Side-chain preferences of a nanobody designed against a Streptomyces MoaD/ThiS family protein

A strand glutamate, paired with both an arginine and a lysine of the binder, marks the site that this nanobody (VHH) is modelled to occupy on a MoaD/ThiS family protein from Streptomyces. Beside it lies a patch of aliphatic side chains drawn from strands, loops and a helix. All structures and outcomes described here come from computational prediction, and none from an assay.

The target sequence is: MARVRIIVYPLTGGGGRRVRANGEILGRARSLGELLEFLRRAGLDPEDVDLRDPELFEWRGGGPDLWE

The starting nanobody sequence is: QVQLVQSGGGLVQAGGSLRLSCAASVRLKFLDNMGWYRQAPGKQRELVADISNDGITNYADSGKGRFTISRDNAKNTVYLQMNRLKPEDTAVYYCHAGNAFIPGRGAWGQGTQVTVSS

This is the structural model for those sequences.
Amino acid sequence: MARVRIIVYPLTGGGGRRVRANGEILGRARSLGELLEFLRRAGLDPEDVDLRDPELFEWRGGGPDLWE
Amino acid sequence: QVQLVQSGGGLVQAGGSLRLSCAASVRLKFLDNMGWYRQAPGKQRELVADISNDGITNYADSGKGRFTISRDNAKNTVYLQMNRLKPEDTAVYYCHAGNAFIPGRGAWGQGTQVTVSS
């Protein structure tokens, strides 16, 4: 199976960024910490996360430092 | 820290059946291939059966025609139905699942003893 990538969408008018993996919305994150918790619940330990790995993350409308 | 919790093993007479279960702590869609391996005393761990994320099954010759792997996405569980068991099927059975995000990162269940008496 092809590797699943995490898509982080642009900030919304209601705040936060939608996070999607493998066709599932994992949630709306308002911080990096919230993003990491969604990923942990999906089976991706924070220690294994490289936020700049393009094979793991697709950042839309801003990188990992943009939450507000 | 995907966790795989196994159940369903035990002692059974030859010719009998057992159903092994492997419950994942995450949704199966976030796992890669899942499968069952077994290890008898003094032998190497060997594949028994696996199932891909899209449902394609693969069986080792030793259990082909007698064993069926299946998955229940609603219960985050993979099953191995073992029929017409033989003493040679005696082993510790392990569930394995790959990680859909990190190639090569897999998880193993704790193992369950299957003992087939003659």
């Amino acid at each position: 199976m092809a590797r699943v990538r995490i898509i982080v969408y642009p900030l919304t008018g209601g705040g936060g960024r939608r996070v999607r993996a493998n066709g599932e919305i994992l949630g709306r994150a308002r911080s990096l910490g919230e993003l990491l918790e969604f990923l942990r619940r999906a089976g991706l330990d924070p220690e294994d996360v490289d936020l700049r790995d393009p094979e793991l993350f697709e950042w839309r409308g801003g990188g990992p430092d943009l939450w507000e | 820290q995907v966790q795989l919790v196994q159940s369903g093993g035990g002692l059974v007479q030859a010719g009998g059946s057992l159903r092994l279960s492997c419950a994942a702590s995450v949704r199966l869609k976030f796992l890669d291939n899942m499968g069952w391996y077994r290890q008898a005393p003094g032998k190497q761990r060997e594949l028994v059966a696996d199932i891909s994320n899209d449902g394609i099954t693969n069986y080792a010759d030793s259990g082909k025609g007698r064993f069926t792997i299946s998955r229940d996405n609603a219960k985050n569980t993979v099953y191995l139905q073992m029929n017409r068991l033989k003493p040679e099927d005696t082993a510790v059975y392990y569930c394995h699942a790959g990680n859909a995000f990190i190639p090569g990162r897999g998880a193993w269940g704790q193992g369950t003893q299957v003992t087939v008496s003659s």

Residues are numbered sequentially along each chain, without an antibody numbering scheme. In the starting model, the glutamate, target Glu24, forms its salt bridges with Arg27 and Lys29 of the binder's CDR1. Binder Phe30 and Phe101 cover the aliphatic patch, and CDR3 also reaches target Arg3, Val4 and Asp48. Each design is compared with its parent, the best design up to that point.

The predicted effect of F30W on binding is roughly neutral. In CDR1, Phe30 lies against target Ala21, Asn22, Glu24, Leu26 and Ala42, and tryptophan meets the same residues. The surface appears to have room for a larger aromatic ring without offering it any new partner. The starting design remains the parent.

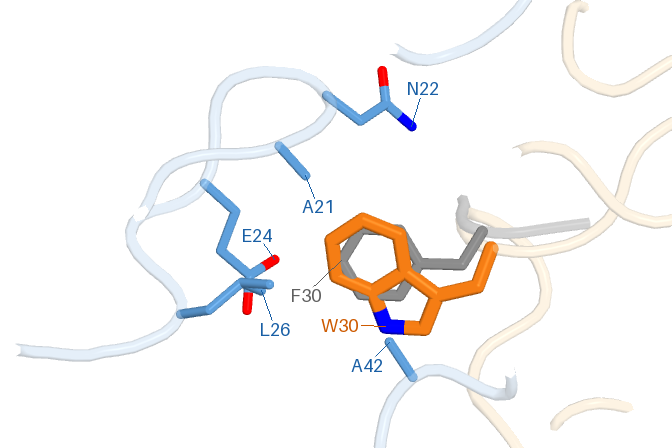
The F30W swap, with the old side chain in gray, the new one in orange, and target Ala21, Asn22, Glu24, Leu26 and Ala42 in blue. Throughout, dashed lines are the polar contacts of just the one model drawn; some don't hold up in repeat predictions, and the text doesn't count them.

Modelling suggests that, upon F101V, the binder loses much of its affinity for the target. Phe101 of CDR3 nestles among target Val4, Ile6, Ala21, Ala42, Leu44 and Leu56, while its backbone hydrogen-bonds to target Arg3. With valine, the complex cannot be modelled reliably. A small branched side chain probably cannot span the nonpolar surface that the ring covers, and the swap is discarded.

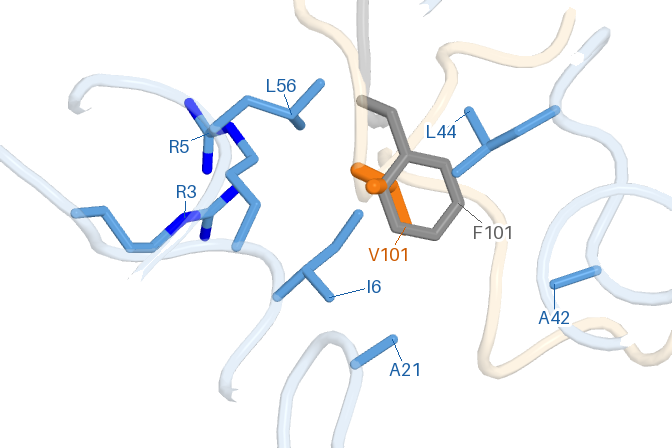
The F101V swap among target Arg3, Arg5, Ile6, Ala21, Ala42, Leu44 and Leu56.

D32K seems, in the prediction, to hurt binding severely. Asp32 of CDR1 rests against target Met1, whereas the lysine design has no dependable placement on the target. The swap lengthens the side chain and reverses its charge near the target's amino terminus, and either change could be responsible. Aspartate stays.

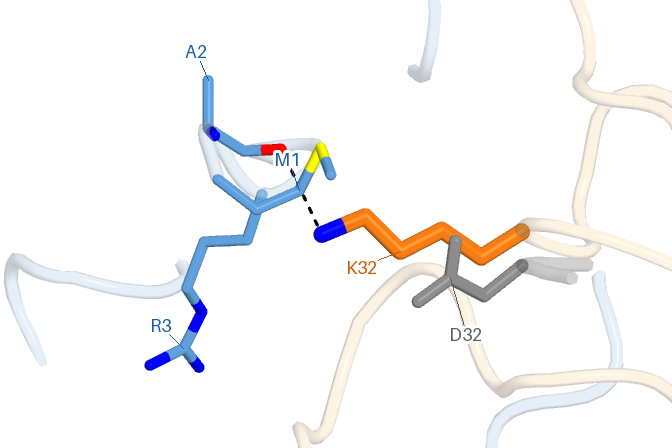
The D32K swap beside target Met1, Ala2 and Arg3.

The computed effect of R105K on binding is positive. Arg105 of CDR3 forms a salt bridge with Asp48, on a target helix, and lysine keeps that bridge while also packing against the aspartate. Its slimmer, flexible side chain may settle against the helix more easily than the broad guanidinium group does. This design becomes the parent.

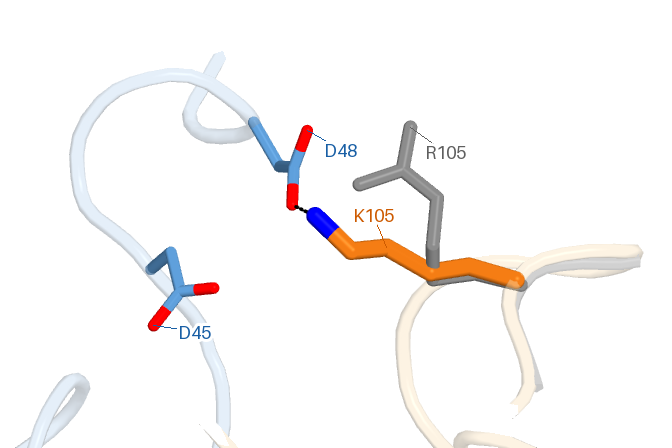
The R105K swap with target Asp45 and Asp48.

Upon L31I, the models suggest, the binder loses affinity. Leu31 of CDR1 only grazes target Met1, and isoleucine makes no lasting contact with the target. So small a difference at the interface does not explain the result, although branching next to the backbone might alter the loop's shape. Leucine is retained.

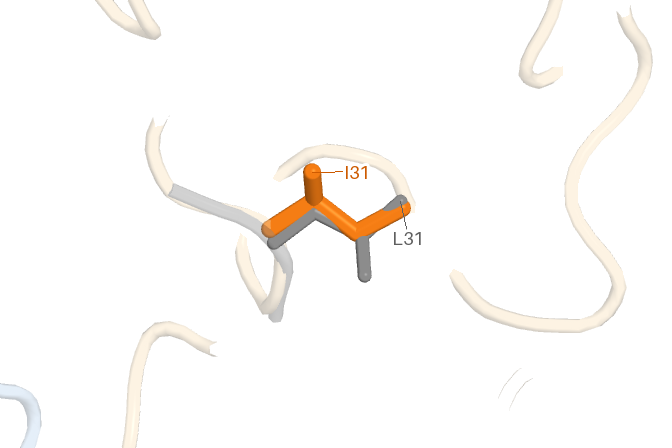
The L31I swap, with no target residue near enough to be drawn.

D32L appears to hurt modelled binding. Where Asp32 packs against target Met1, leucine makes only glancing contact with Met1 and Ala2. A hydrophobic side chain therefore brings no benefit here, even beside a methionine. Together with the lysine result, this suggests that the position depends on the aspartate's own shape or polarity, and the parent stands.

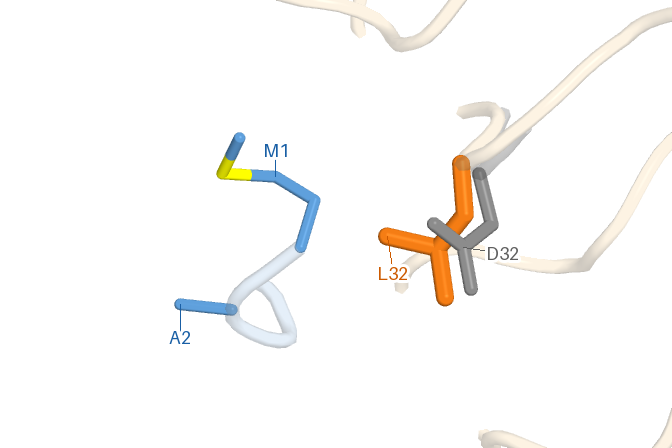
The D32L swap beside target Met1 and Ala2.

The predicted effect of N99R on binding is strongly negative. Asn99 of CDR3 hydrogen-bonds to the backbone of Gly43, in a target loop, and the arginine design yields no trustworthy complex. A bond to the main chain demands a particular distance and direction, which a short amide can meet and a long, charged side chain probably overshoots. The swap is not kept.

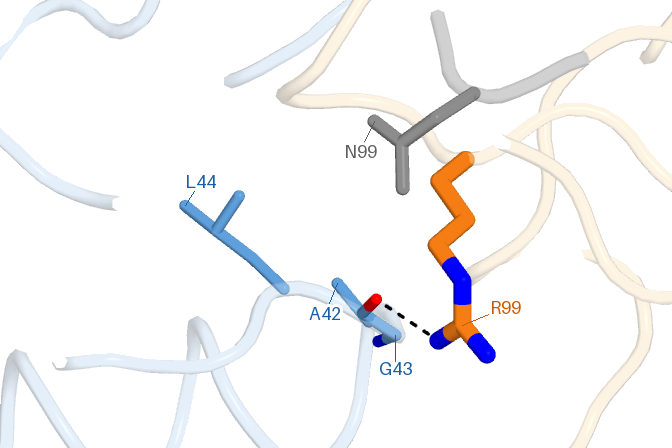
The N99R swap with target Ala42, Gly43 and Leu44.

Modelling indicates that P103N costs the binder a large part of its affinity. Pro103 of CDR3 leans on target Arg3, and with asparagine the binder's position becomes uncertain. Proline restricts the backbone as well as supplying a nonpolar ring, so its removal may loosen the loop that presents Phe101 and Ile102. The parent keeps its proline.

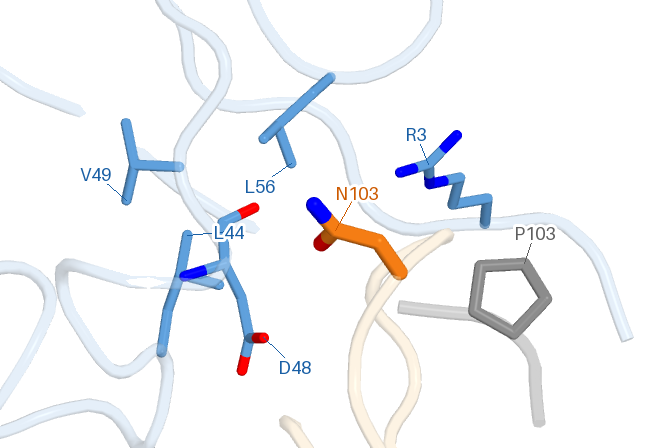
The P103N swap, laid onto the parent's pose, with target Arg3, Leu44, Asp48, Val49 and Leu56.

L31M seems, by computation, to weaken binding. The faint touch of Leu31 on target Met1 gives way to no consistent contact, which again says little about the cause. Since unbranched methionine and beta-branched isoleucine both fall short, leucine's particular shape may matter within the nanobody, perhaps in supporting CDR1. This swap is also dropped.

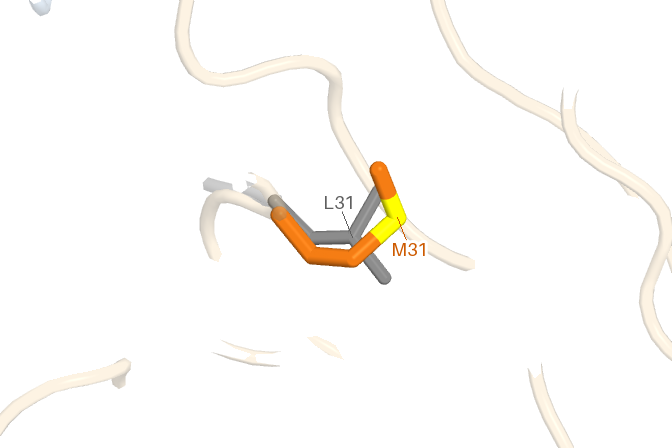
The L31M swap, with no target residue within drawing range.

The expected effect of F30V on binding is sharply negative. The ring of Phe30 reaches across target Ala21, Asn22, Glu24, Leu26 and Ala42, and no convincing bound arrangement emerges once valine replaces it. Given that tryptophan is tolerated, the position seems to need a large, flat side chain, hydrophobicity alone being insufficient. Phe30 remains.

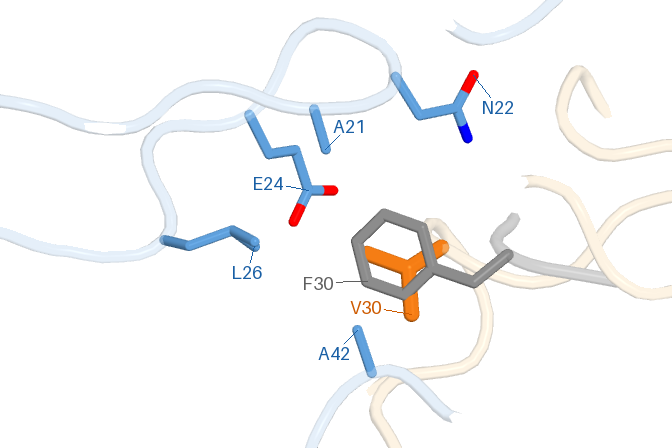
The F30V swap with target Ala21, Asn22, Glu24, Leu26 and Ala42.

Modelling suggests that, upon G98R, the binder gains affinity. Neither glycine nor arginine at this CDR3 position touches the target consistently, so direct contacts do not account for the gain. Replacing glycine may stiffen the loop, or the added positive charge may complement the site's acidic residues from a distance, but both ideas are conjecture. The new parent carries R105K+G98R.

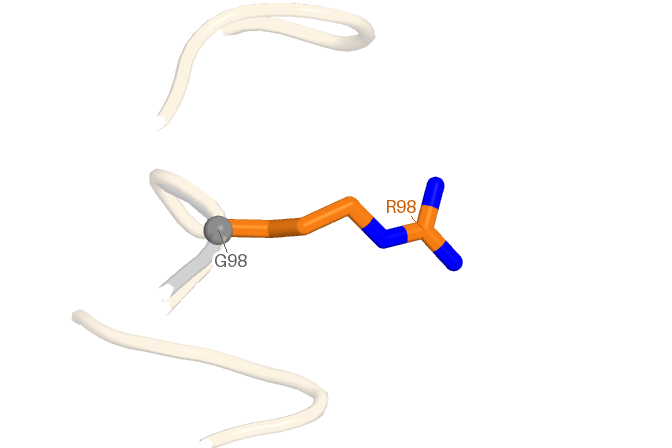
The G98R swap, with no target residue close enough to appear.

A100W seems to help binding in the models. Ala100 of CDR3 sits against target Val4 and shares a main-chain hydrogen bond with it, whereas tryptophan lies against target Arg5, Ala21 and Asn22. The surrounding interface changes too. Binder Phe101 gains contact with target Gly43 but gives up Val4 and its backbone bond to Arg3, and binder Asp32 leaves target Met1. The broad indole, well suited to lying along arginine and amide side chains, plausibly more than repays these losses. The parent is now R105K+G98R+A100W.

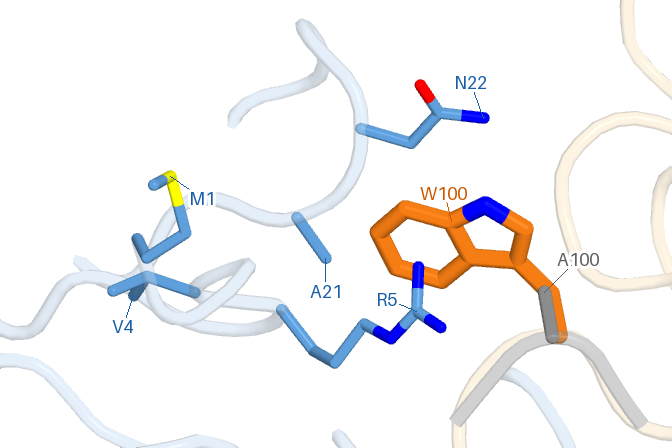
The A100W swap with target Met1, Val4, Arg5, Ala21 and Asn22.

The computed effect of I102H on binding is strongly negative. In this parent, Ile102 of CDR3 touches target Leu44 and Asp48, and histidine keeps only Leu44. Binder Val2 gains contact with target Gly43, but Phe101 loses it. Also lost are the hydrogen bond from binder Asn53 to target Asn22 and the salt bridge from binder Lys105 to target Asp45. A polar ring seems to fit poorly in place of an aliphatic group and to disturb contacts well beyond its own, and the swap is rejected.

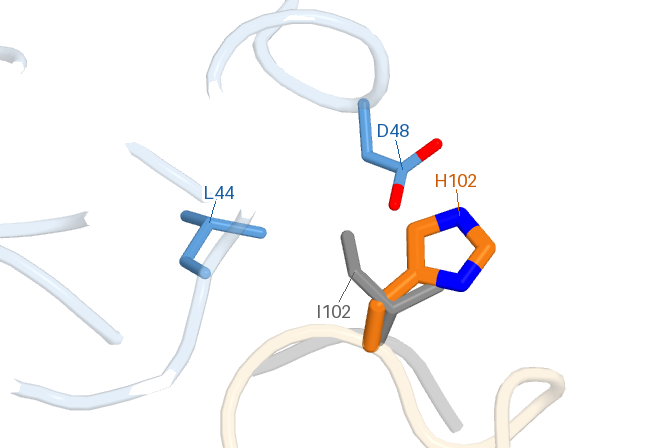
The I102H swap with target Leu44 and Asp48.

Upon P103L, the binder is predicted to lose a great deal of affinity. Pro103 now merely brushes target Arg5, yet the leucine design cannot be placed on the target with any assurance. The failure of both a polar and a nonpolar replacement supports the inference that proline acts mainly through the conformation of CDR3. The parent is unchanged.

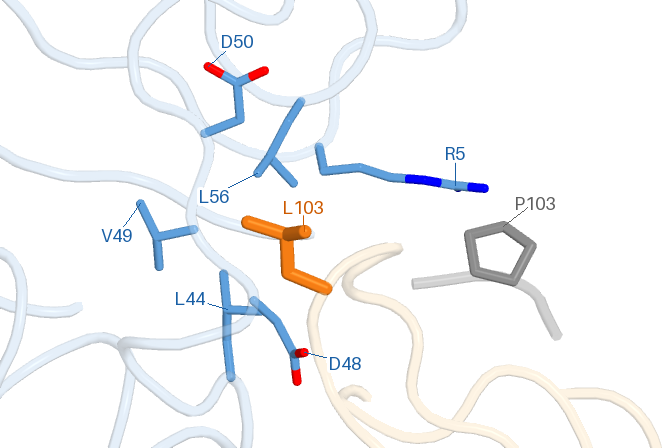
The P103L swap, laid onto the parent's pose, with target Arg5, Leu44, Asp48, Val49, Asp50 and Leu56.

I102V seems to matter little for predicted binding. Valine keeps isoleucine's contact with target Asp48 but no longer reaches Leu44, and binder Lys29 loses its packing against target Asn22 and its hydrogen bond to that residue's backbone. Unlike histidine, valine preserves the beta-branched, aliphatic character of the position, which may be why it is tolerated. With no clear gain, the parent keeps Ile102.

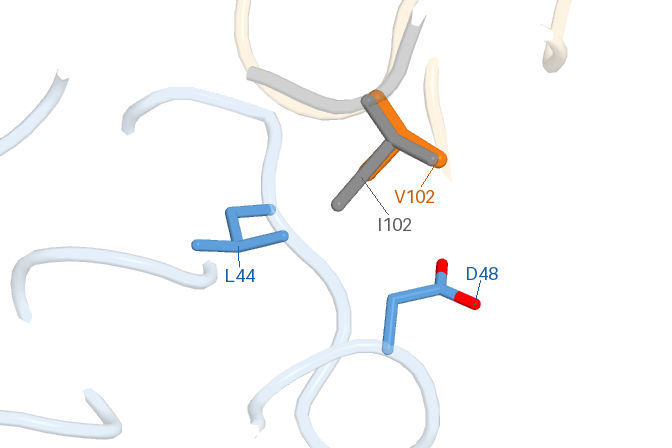
The I102V swap with target Leu44 and Asp48.

The modelled effect of D32E on binding is large and negative. Asp32 has no persistent target contact in this parent. Glutamate, longer by a methylene group, forms a salt bridge with target Arg3, while the hydrogen bond between Asn53 of the binder's CDR2 and target Asn22 disappears. A new ion pair thus need not improve a design. As lysine and leucine also fare poorly, the short aspartate may help organize the binder's own loops, and it is retained.

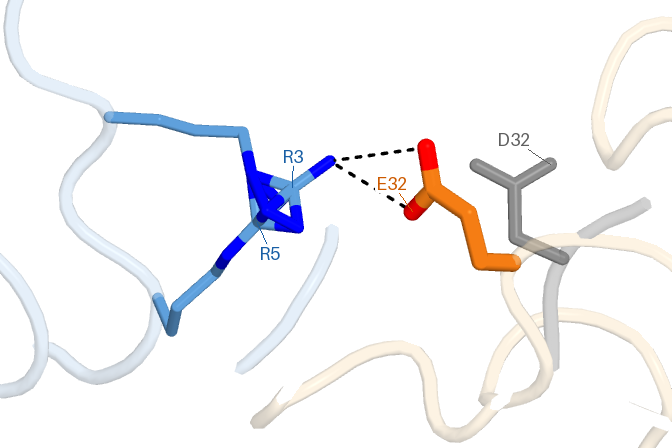
The D32E swap with target Arg3 and Arg5.

Modelling suggests that F101V, made this time with Trp100 alongside, again greatly reduces affinity. Phe101 contacts target Ile6, Ala21, Ala42, Gly43 and Leu44, whereas valine reaches only Leu44 and Leu56. Binder Trp100 gains a hydrogen bond to the backbone of target Ala42, but binder Gln1 loses its bond to target Asp45, and binder Val26 and Lys29 cease to pack against target Ala42 and Asn22, respectively. A neighbouring aromatic ring apparently cannot substitute for this one, and the swap is discarded.

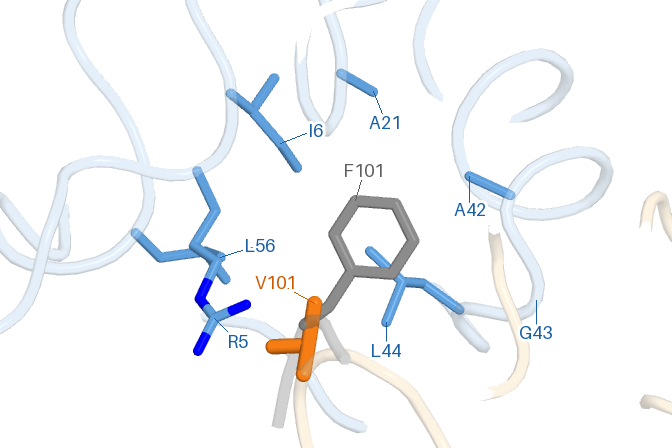
The F101V swap with target Arg5, Ile6, Ala21, Ala42, Gly43, Leu44 and Leu56.

The best design of the series is G98R+A100W+R105K, which is predicted to bind far better than the starting nanobody. Its sequence is: QVQLVQSGGGLVQAGGSLRLSCAASVRLKFLDNMGWYRQAPGKQRELVADISNDGITNYADSGKGRFTISRDNAKNTVYLQMNRLKPEDTAVYYCHARNWFIPGKGAWGQGTQVTVSS

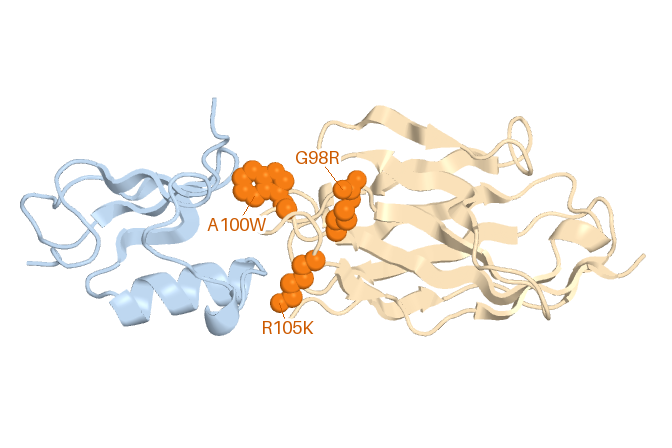
The whole final complex, with the target in pale blue, the binder in pale orange and the side chains that differ from the start as orange spheres.

Against this target, the predictions favor an interface built on aromatic side chains. Binder position 30 takes phenylalanine or tryptophan over target Ala21, Leu26 and Ala42, Phe101 spans the patch from target Ile6 to Leu44, and Trp100 extends the cover to target Arg5 and Asn22. Beside them, position 102 suits isoleucine or valine. Among the polar contacts, the models prefer Asn99 to arginine against the backbone of target Gly43, and Lys105 to arginine by target Asp45 and Asp48. The best design also pairs binder Arg27 and Lys29 with target Glu24, and binder Asn53 with target Asn22, although no swap tests those positions.

The predictions further favor Leu31, Asp32, Arg98 and Pro103 in the binder, which have little or no contact with the target in the best design and may act through loop shape. They weigh against shrinking either phenylalanine to valine, placing histidine at 102, and assuming that a residue with little contact can be replaced freely, even by a close chemical relative.